Researcher: An aspartate on a target loop meets both backbone and side chains of this 72-residue minibinder. The target is an ester cyclase from Lentzea.

Target sequence: MTESKALRALREAIVLEHMDCQNDFDFDTSLNTFPHPRYEIMASGQVLDGVDEVRAYWQRTRATFPDQRNKVIEVHHADDAVVVEFELSGTHLGSLLGEQPTNKTFKVRMVGFFIFEKDVLVCERVYGDTTTVMQQLGLLNAPDEYAGPY

Starting binder: SLPDFSKWDFDNMDDVYAFAAILFGLKKAALAALPPEQKKEIRRTIELVSGKINSPDVRQKLKKLYDFIKAN

Folding the sequences together gives this model.
Amino acid sequence: MTESKALRALREAIVLEHMDCQNDFDFDTSLNTFPHPRYEIMASGQVLDGVDEVRAYWQRTRATFPDQRNKVIEVHHADDAVVVEFELSGTHLGSLLGEQPTNKTFKVRMVGFFIFEKDVLVCERVYGDTTTVMQQLGLLNAPDEYAGPY
Amino acid sequence: SLPDFSKWDFDNMDDVYAFAAILFGLKKAALAALPPEQKKEIRRTIELVSGKINSPDVRQKLKKLYDFIKAN
Repeated sequence: MTESKALRALREAIVLEHMDCQNDFDFDTSLNTFPHPRYEIMASGQVLDGVDEVRAYWQRTRATFPDQRNKVIEVHHADDAVVVEFELSGTHLGSLLGEQPTNKTFKVRMVGFFIFEKDVLVCERVYGDTTTVMQQLGLLNAPDEYAGPY
Repeated sequence: SLPDFSKWDFDNMDDVYAFAAILFGLKKAALAALPPEQKKEIRRTIELVSGKINSPDVRQKLKKLYDFIKAN
């Protein structure tokens, strides 16, 4: 039995609110889309578990990229997930791992997996392209061709 | 135009989910502009549906919509 269209619609509404609140820096509303916040950040292998860890992460990213914004491109549904392709952008205006701000802008495609148990959001798993961000910020050279691994 | 929610079966969880999804998709201006009788029906339906929702976050959003409709 596939999940109902109604459940898919509700899950999507939850996810879109989460993403909209991030653009307004309304972290309280964004945290309230989870009963227990959990982020899995695949670019670094970090797992952020609970309100304090997730809030601290969001505060840290906005200190570095104070104008960070997401733009939803496409939404897909799986049996237990809402999968969002989105564009993330920002300007490097704060310190990043000891590096001085470059004042350069980034814009990259990302994928978020929003994992559900029925109508309950239990985890956000985020895939990003850190290499392209670093190249756009001038912190890494951009090769002419992609060499793999795939 | 909204569906006539008085004809829905809220022992059916798909109707519960659909009701919540429809409300979350409405702009606040559209909610505020609804006829008073329809606003009253929606507030009553939120009260009924909230006990059937598993997600505390969905329940909280429904409560915020209830309060908004009551105030406007």

How do they fit together?

Modeller: Both the complexes and their binding outcomes are computed predictions, not measurements. That aspartate is target D119, which hydrogen-bonds to binder loop residues N54 and S55. The binder's first helix lays Y17, A20, A21 and F24 against a target helix, around L10. Its fourth helix reaches target I14, E17 and the stretch from N32 to P35. Each variant is compared with the parent, meaning the best design so far.

Researcher: I'm thinking about V58->D for the binder. Is it worth it?

Modeller: Probably not; binding is predicted to fall sharply. V58, in the binder's fourth helix, rests against target I14, and with aspartate there is no reliable bound arrangement. The likely cost is burying a charge against a hydrophobic side chain.

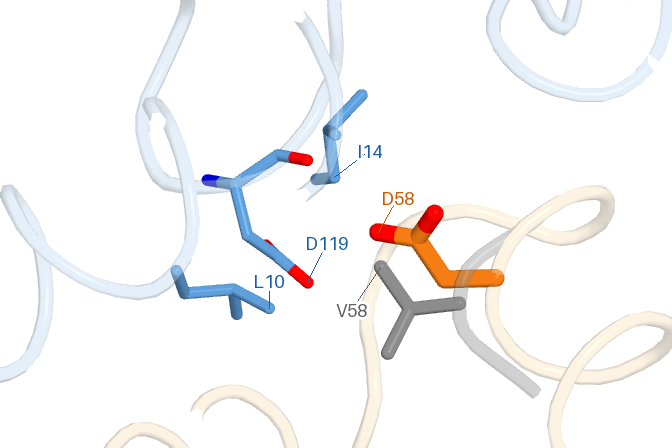
V58->D, with the old side chain in gray, the new one in orange, and target L10, I14 and D119 in blue. Throughout, dashed lines are the polar contacts of just the one model drawn; the text follows the consensus of the predictions, so the two can differ.

Researcher: How does D14->E affect the thermodynamic favourability of binding?

Modeller: It is essentially unaffected in the prediction. D14, in the binder's first helix, hydrogen-bonds to target S4, and the longer glutamate keeps that bond while leaning on the serine. A backbone hydrogen bond also appears between binder D57 and target N32, without evident benefit. The parent keeps D14.

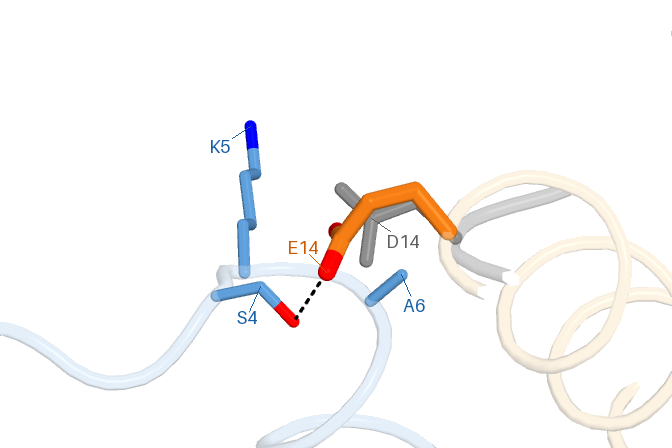
D14->E beside target S4, K5 and A6.

Researcher: What is the verdict on D14->I?

Modeller: Detrimental to predicted binding. Isoleucine gives up the hydrogen bond to target S4 and lies against target M1, T2 and E3. Binder M13 also meets target E3, while binder F24 shifts from target L10 to I14. Touching a probably flexible chain end seems a poor exchange for the polar bond.

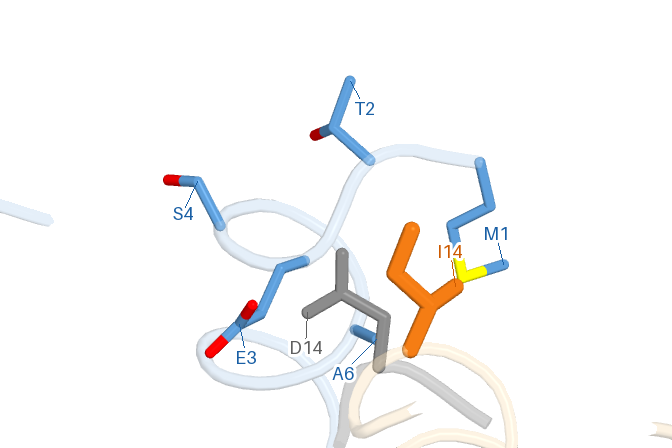
D14->I with target M1, T2, E3 and S4.

Researcher: Should S55->H go into the affinity-maturation round?

Modeller: No; it is expected to undermine binding. The binder's loop serine nestles against target D119 and V120. Histidine keeps the backbone bond to D119 but leaves V120, reaching target I14 and T33 and bonding to the latter's backbone. Binder F24 moves from target L10 to E17, and binder K61 loses its packing against that glutamate. The larger ring may unsettle its neighbours.

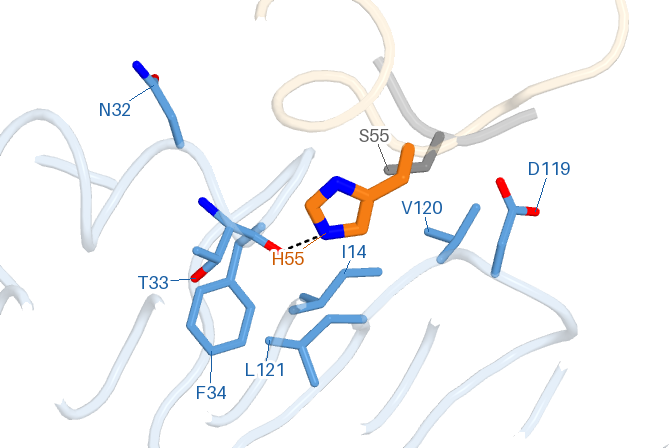
S55->H among target I14, T33, D119 and V120.

Researcher: Would K64->R count as an affinity-maturing replacement?

Modeller: No, predicted affinity stays flat. K64, in the binder's fourth helix, only grazes target T29, whereas arginine forms a salt bridge with target E17. Binder K61 already pairs with that glutamate, which may leave little to gain. The parent is unchanged.

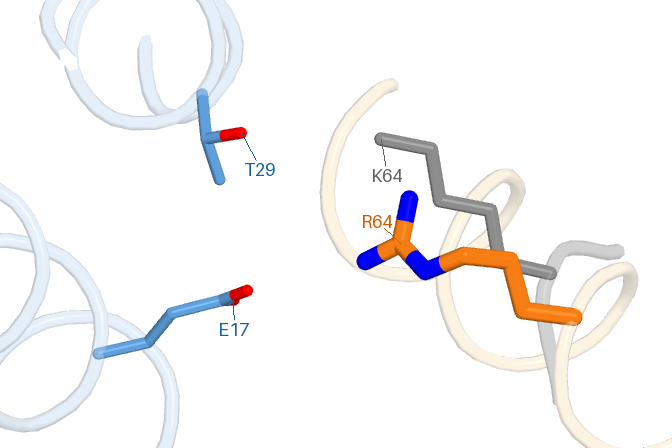
K64->R near target E17 and T29.

Researcher: Is A18->S worth making?

Modeller: Not for binding; no change is expected. Alanine and serine at this first-helix position both just brush target A6. Serine is nearly as small, and its hydroxyl finds no partner on the target.

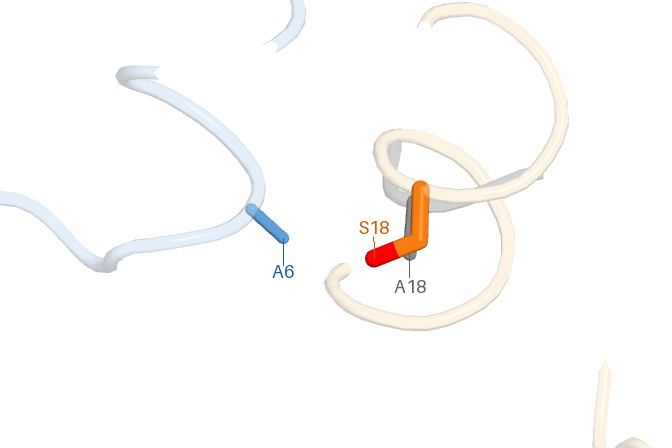
A18->S opposite target A6.

Researcher: What does N54->E do to the favourability of binding?

Modeller: It goes up in the prediction, and this variant becomes the parent. The binder's loop asparagine bonds to target D119 through both backbone and side chain. Glutamate keeps the backbone bond and forms a salt bridge with target K118, though it also brings a negative charge close to D119. The bridge is the visible addition, but that alone does not establish it as the cause.

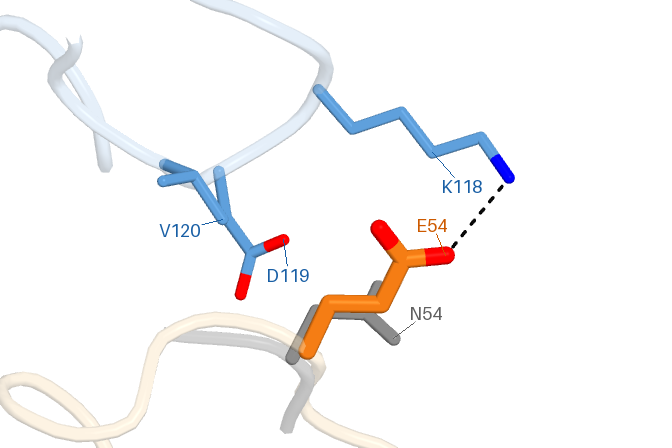
N54->E beside target K118, D119 and V120.

Researcher: And the verdict on A18->I?

Modeller: Strongly detrimental to modelled binding. Isoleucine presses on target A6, which alanine hardly reaches, and binder D57 loses its hydrogen bond to the backbone of target F34. These contacts do not readily explain so large a drop. Possibly the branched side chain crowds a gap that admits only alanine-sized or serine-sized residues.

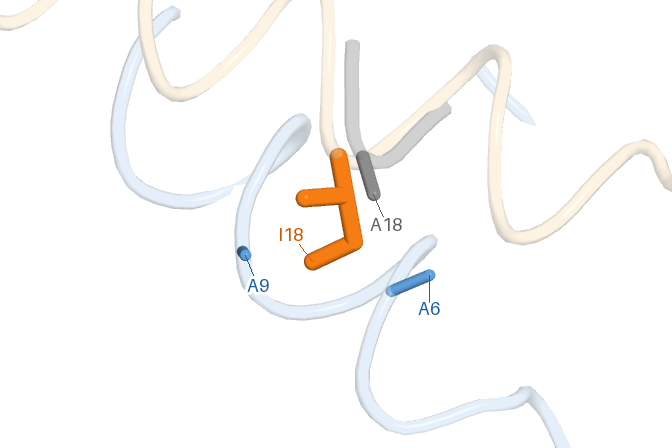
A18->I facing target A6 and A9.

Researcher: Does K7->G belong in the maturation round?

Modeller: It is optional; predicted binding seems unaffected. Neither residue at this binder loop position makes lasting contact with the target. Elsewhere, binder V58 meets target L10 and binder Q60 bonds to target N32, while binder D57 loses its bond to target F34 and approaches the like-charged target E17. These shifts bring no net advantage, so K7 stays.

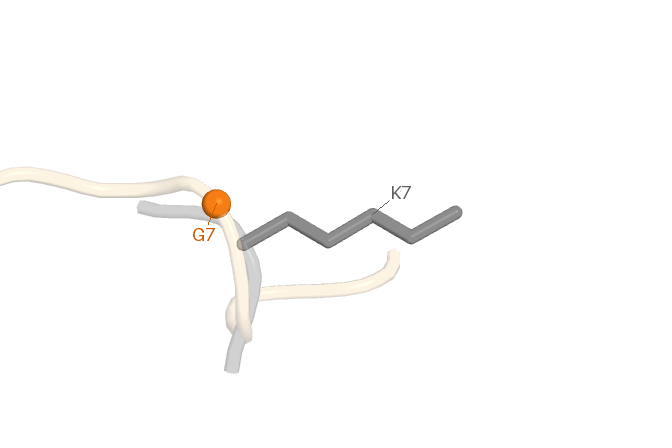
K7->G, with no target residue near enough to be drawn.

Researcher: Would D14->M be considered affinity-maturing?

Modeller: No, it erodes computed affinity. Like isoleucine, methionine trades the hydrogen bond to target S4 for contact with target M1, T2 and E3. Binder Y17 also picks up target E3. Both acids keep the bond and both hydrophobic residues lose it, which suggests that a hydrogen-bond acceptor matters here.

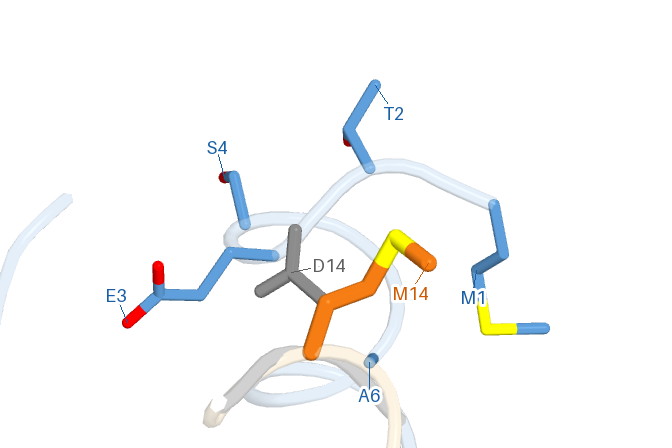
D14->M alongside target M1, T2, E3 and S4.

Researcher: I'm considering Y17->L. Is it worthwhile?

Modeller: Probably not; a large fall in binding is predicted. From the binder's first helix, Y17 spans target A6, L7, L10 and D119, linking the helix and loop of the site. The leucine variant cannot be placed on the target with confidence. Hydrophobicity without the ring's reach and flat face is apparently insufficient.

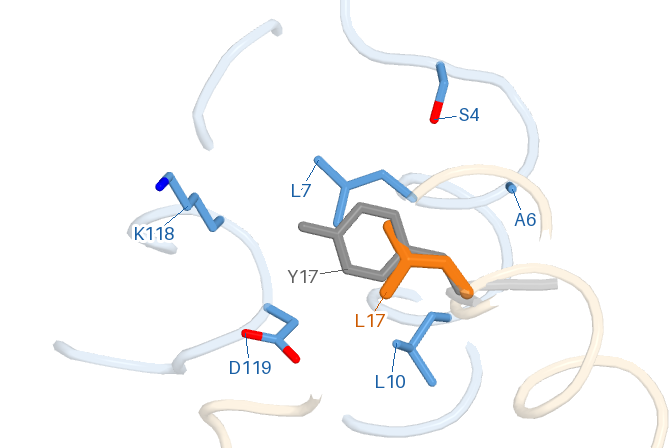
Y17->L among target A6, L7, L10 and D119.

Researcher: How is the favourability of binding affected by E54->D?

Modeller: It is predicted to stay about the same. The shorter acid keeps the backbone bond to target D119 and remains near its charge, but loses the salt bridge to target K118. Binder D57 also loses its bond to target F34. Neither interaction therefore looks essential. The parent retains E54.

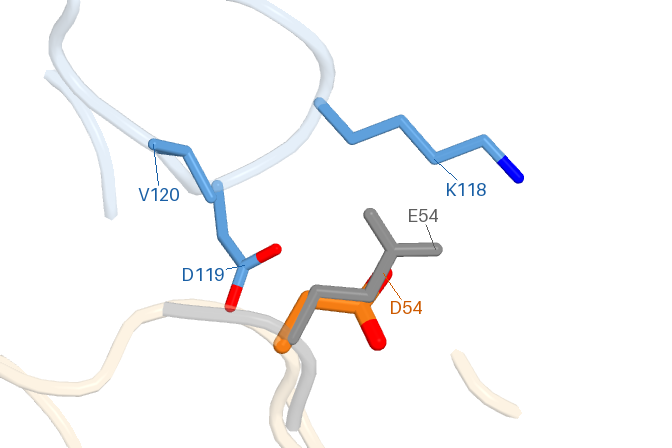
E54->D next to target K118, D119 and V120.

Researcher: Your verdict on E54->Y?

Modeller: Neutral for predicted binding. Tyrosine replaces the salt bridge with a hydrogen bond to target K118, lies along target K118 and D119, and preserves the backbone bond. This position seems to accept quite different side chains, and E54 stays.

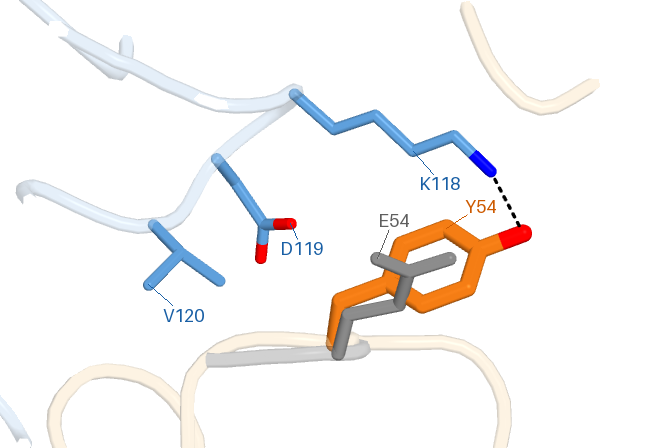
E54->Y against target K118, D119 and V120.

Researcher: Should I53->Y go into the maturation round?

Modeller: Yes; it is predicted to boost binding, and it joins E54 in the new parent. The binder's loop isoleucine scarcely reaches target D119, whereas tyrosine settles against target L10, as binder V58 now does too. Fuller burial of that leucine plausibly explains the gain. Meanwhile, binder D57 loses its bond to target F34 and sits near the negative charge of target E17.

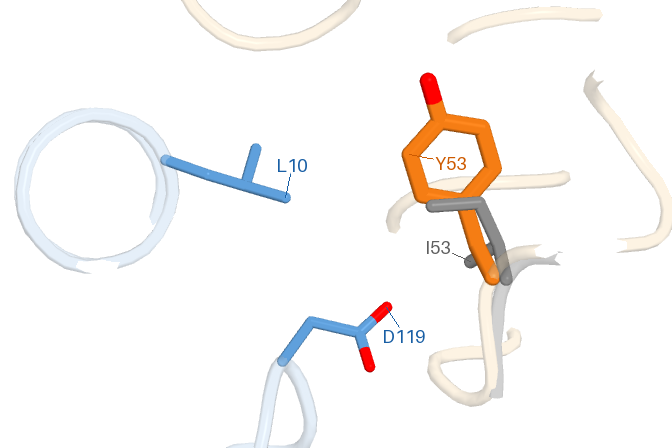
I53->Y with target L10 and D119.

Researcher: Is Y17->V an affinity-maturing replacement?

Modeller: No, it severely erodes predicted affinity. No dependable complex emerges, so there are no new contacts to describe. Valine is probably too short to fill the tyrosine's place between target L7, L10 and D119, and its branching near the backbone suits helices poorly.

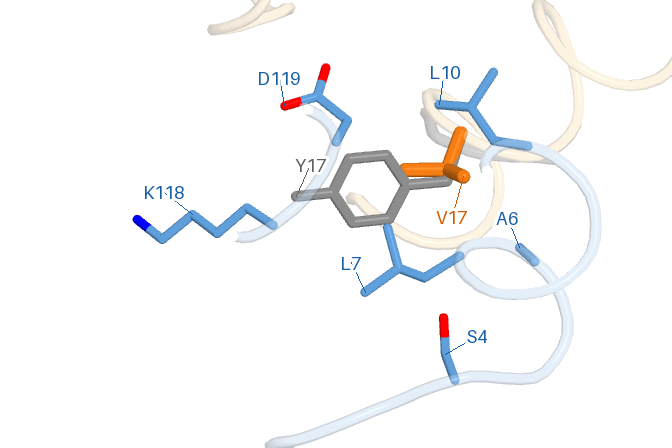
Y17->V near target A6, L7, L10 and D119.

Researcher: What about Y17->D? Is that worth it?

Modeller: Probably not; binding is expected to drop steeply. Again the binder has no convincing placement. Aspartate removes the aromatic surface and would put a negative charge beside the target's leucines and D119, both likely penalties.

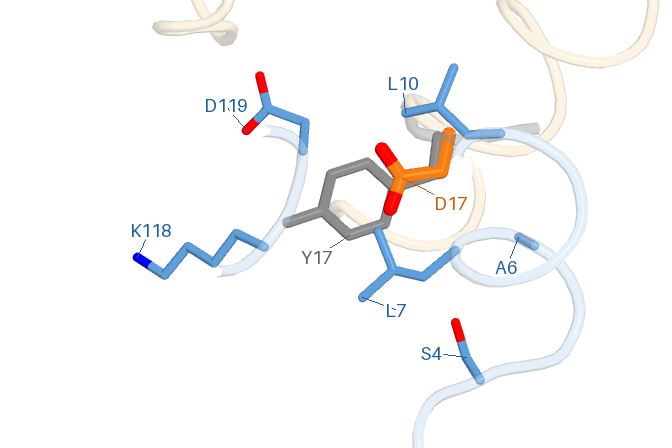
Y17->D surrounded by target A6, L7, L10 and D119.

Researcher: How does Y17->R change the favourability of binding?

Modeller: It goes far down in the prediction. Arginine is long and could in principle pair with target D119, yet no trustworthy arrangement replaces the tyrosine's packing. Taken with leucine, valine and aspartate, this suggests that the site depends on the shape of the aromatic side chain.

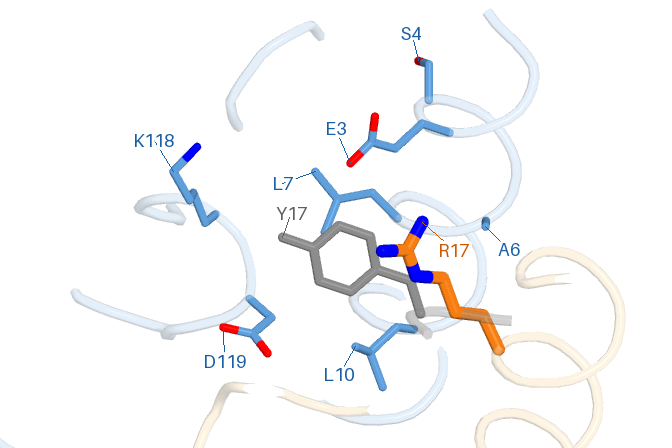
Y17->R with target E3, A6, L7, L10 and D119.

Researcher: What is the verdict on D57->F?

Modeller: Beneficial for predicted binding, and it is carried into the parent. D57, in the binder's fourth helix, lies against target N32 and T33 with its charge close to target E17. Phenylalanine keeps that packing and extends it to target I14 and E17. Relief of repulsion and added nonpolar contact may both contribute, and this replacement cannot separate them.

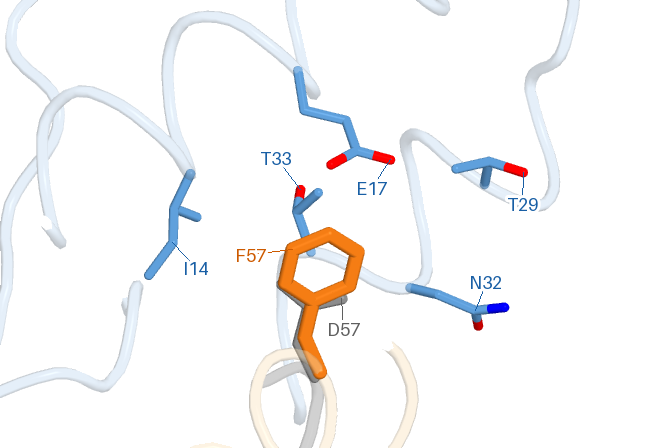
D57->F among target I14, E17, N32 and T33.

Researcher: Should E54->N be included in the maturation round?

Modeller: It is optional; modelled binding is about unchanged, so E54 remains. Asparagine keeps the backbone bond to target D119, shedding both the salt bridge to target K118 and the repulsion from D119. Glutamate's earlier advantage thus does not show in a parent carrying Y53 and F57, and the contacts do not explain why.

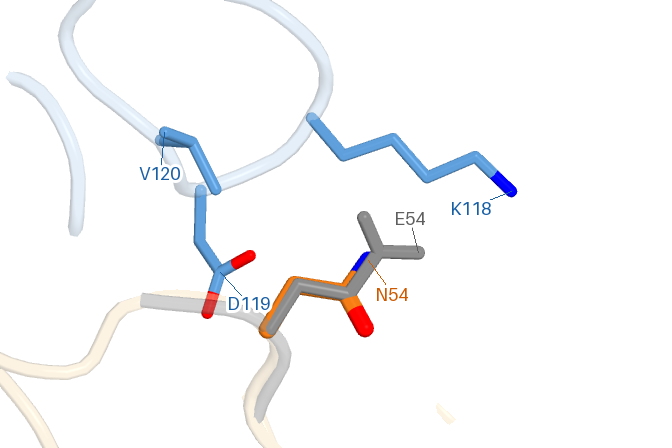
E54->N beside target K118, D119 and V120.

Researcher: Which design comes out best overall?

Modeller: The one combining N54->E, I53->Y and D57->F. Its predicted binding is far better than the starting design's, and its interface is modelled with confidence.

Final binder: SLPDFSKWDFDNMDDVYAFAAILFGLKKAALAALPPEQKKEIRRTIELVSGKYESPFVRQKLKKLYDFIKAN

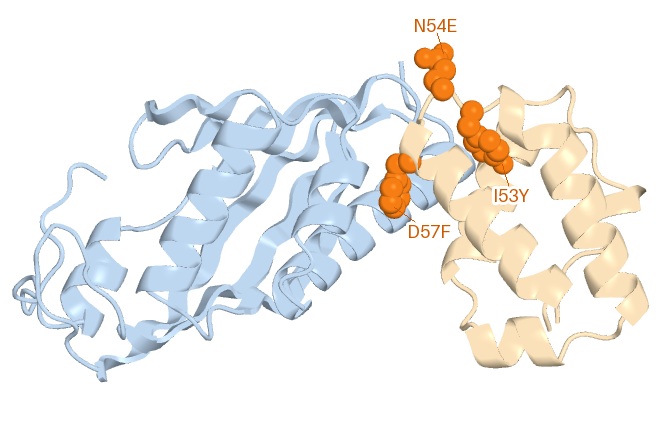
The whole final complex, with the target in pale blue, the binder in pale orange, and the changed side chains Y53, E54 and F57 as orange spheres.

Researcher: So what does this target want from a binder?

Modeller: The predictions favour close nonpolar cover over target L10 and I14. Binder Y17 anchors the interface between the target's helix and D119, supported by binder A20, A21 and F24. Aromatic side chains at binder positions 53 and 57 extend that cover, alongside a hydrophobic V58.

Around this core, they favour an acid at binder position 14 to bond with target S4, and small residues at binder positions 18 and 55. The binder's backbone at 54 and 55 holds target D119, while the side chain at 54 has considerable freedom. Binder K61 pairs with target E17, and another salt bridge there brings no predicted gain.

They disfavour exchanging binder Y17 for an aliphatic or charged residue, placing an acid at 58, adding bulk at 18 or 55, and making 14 hydrophobic.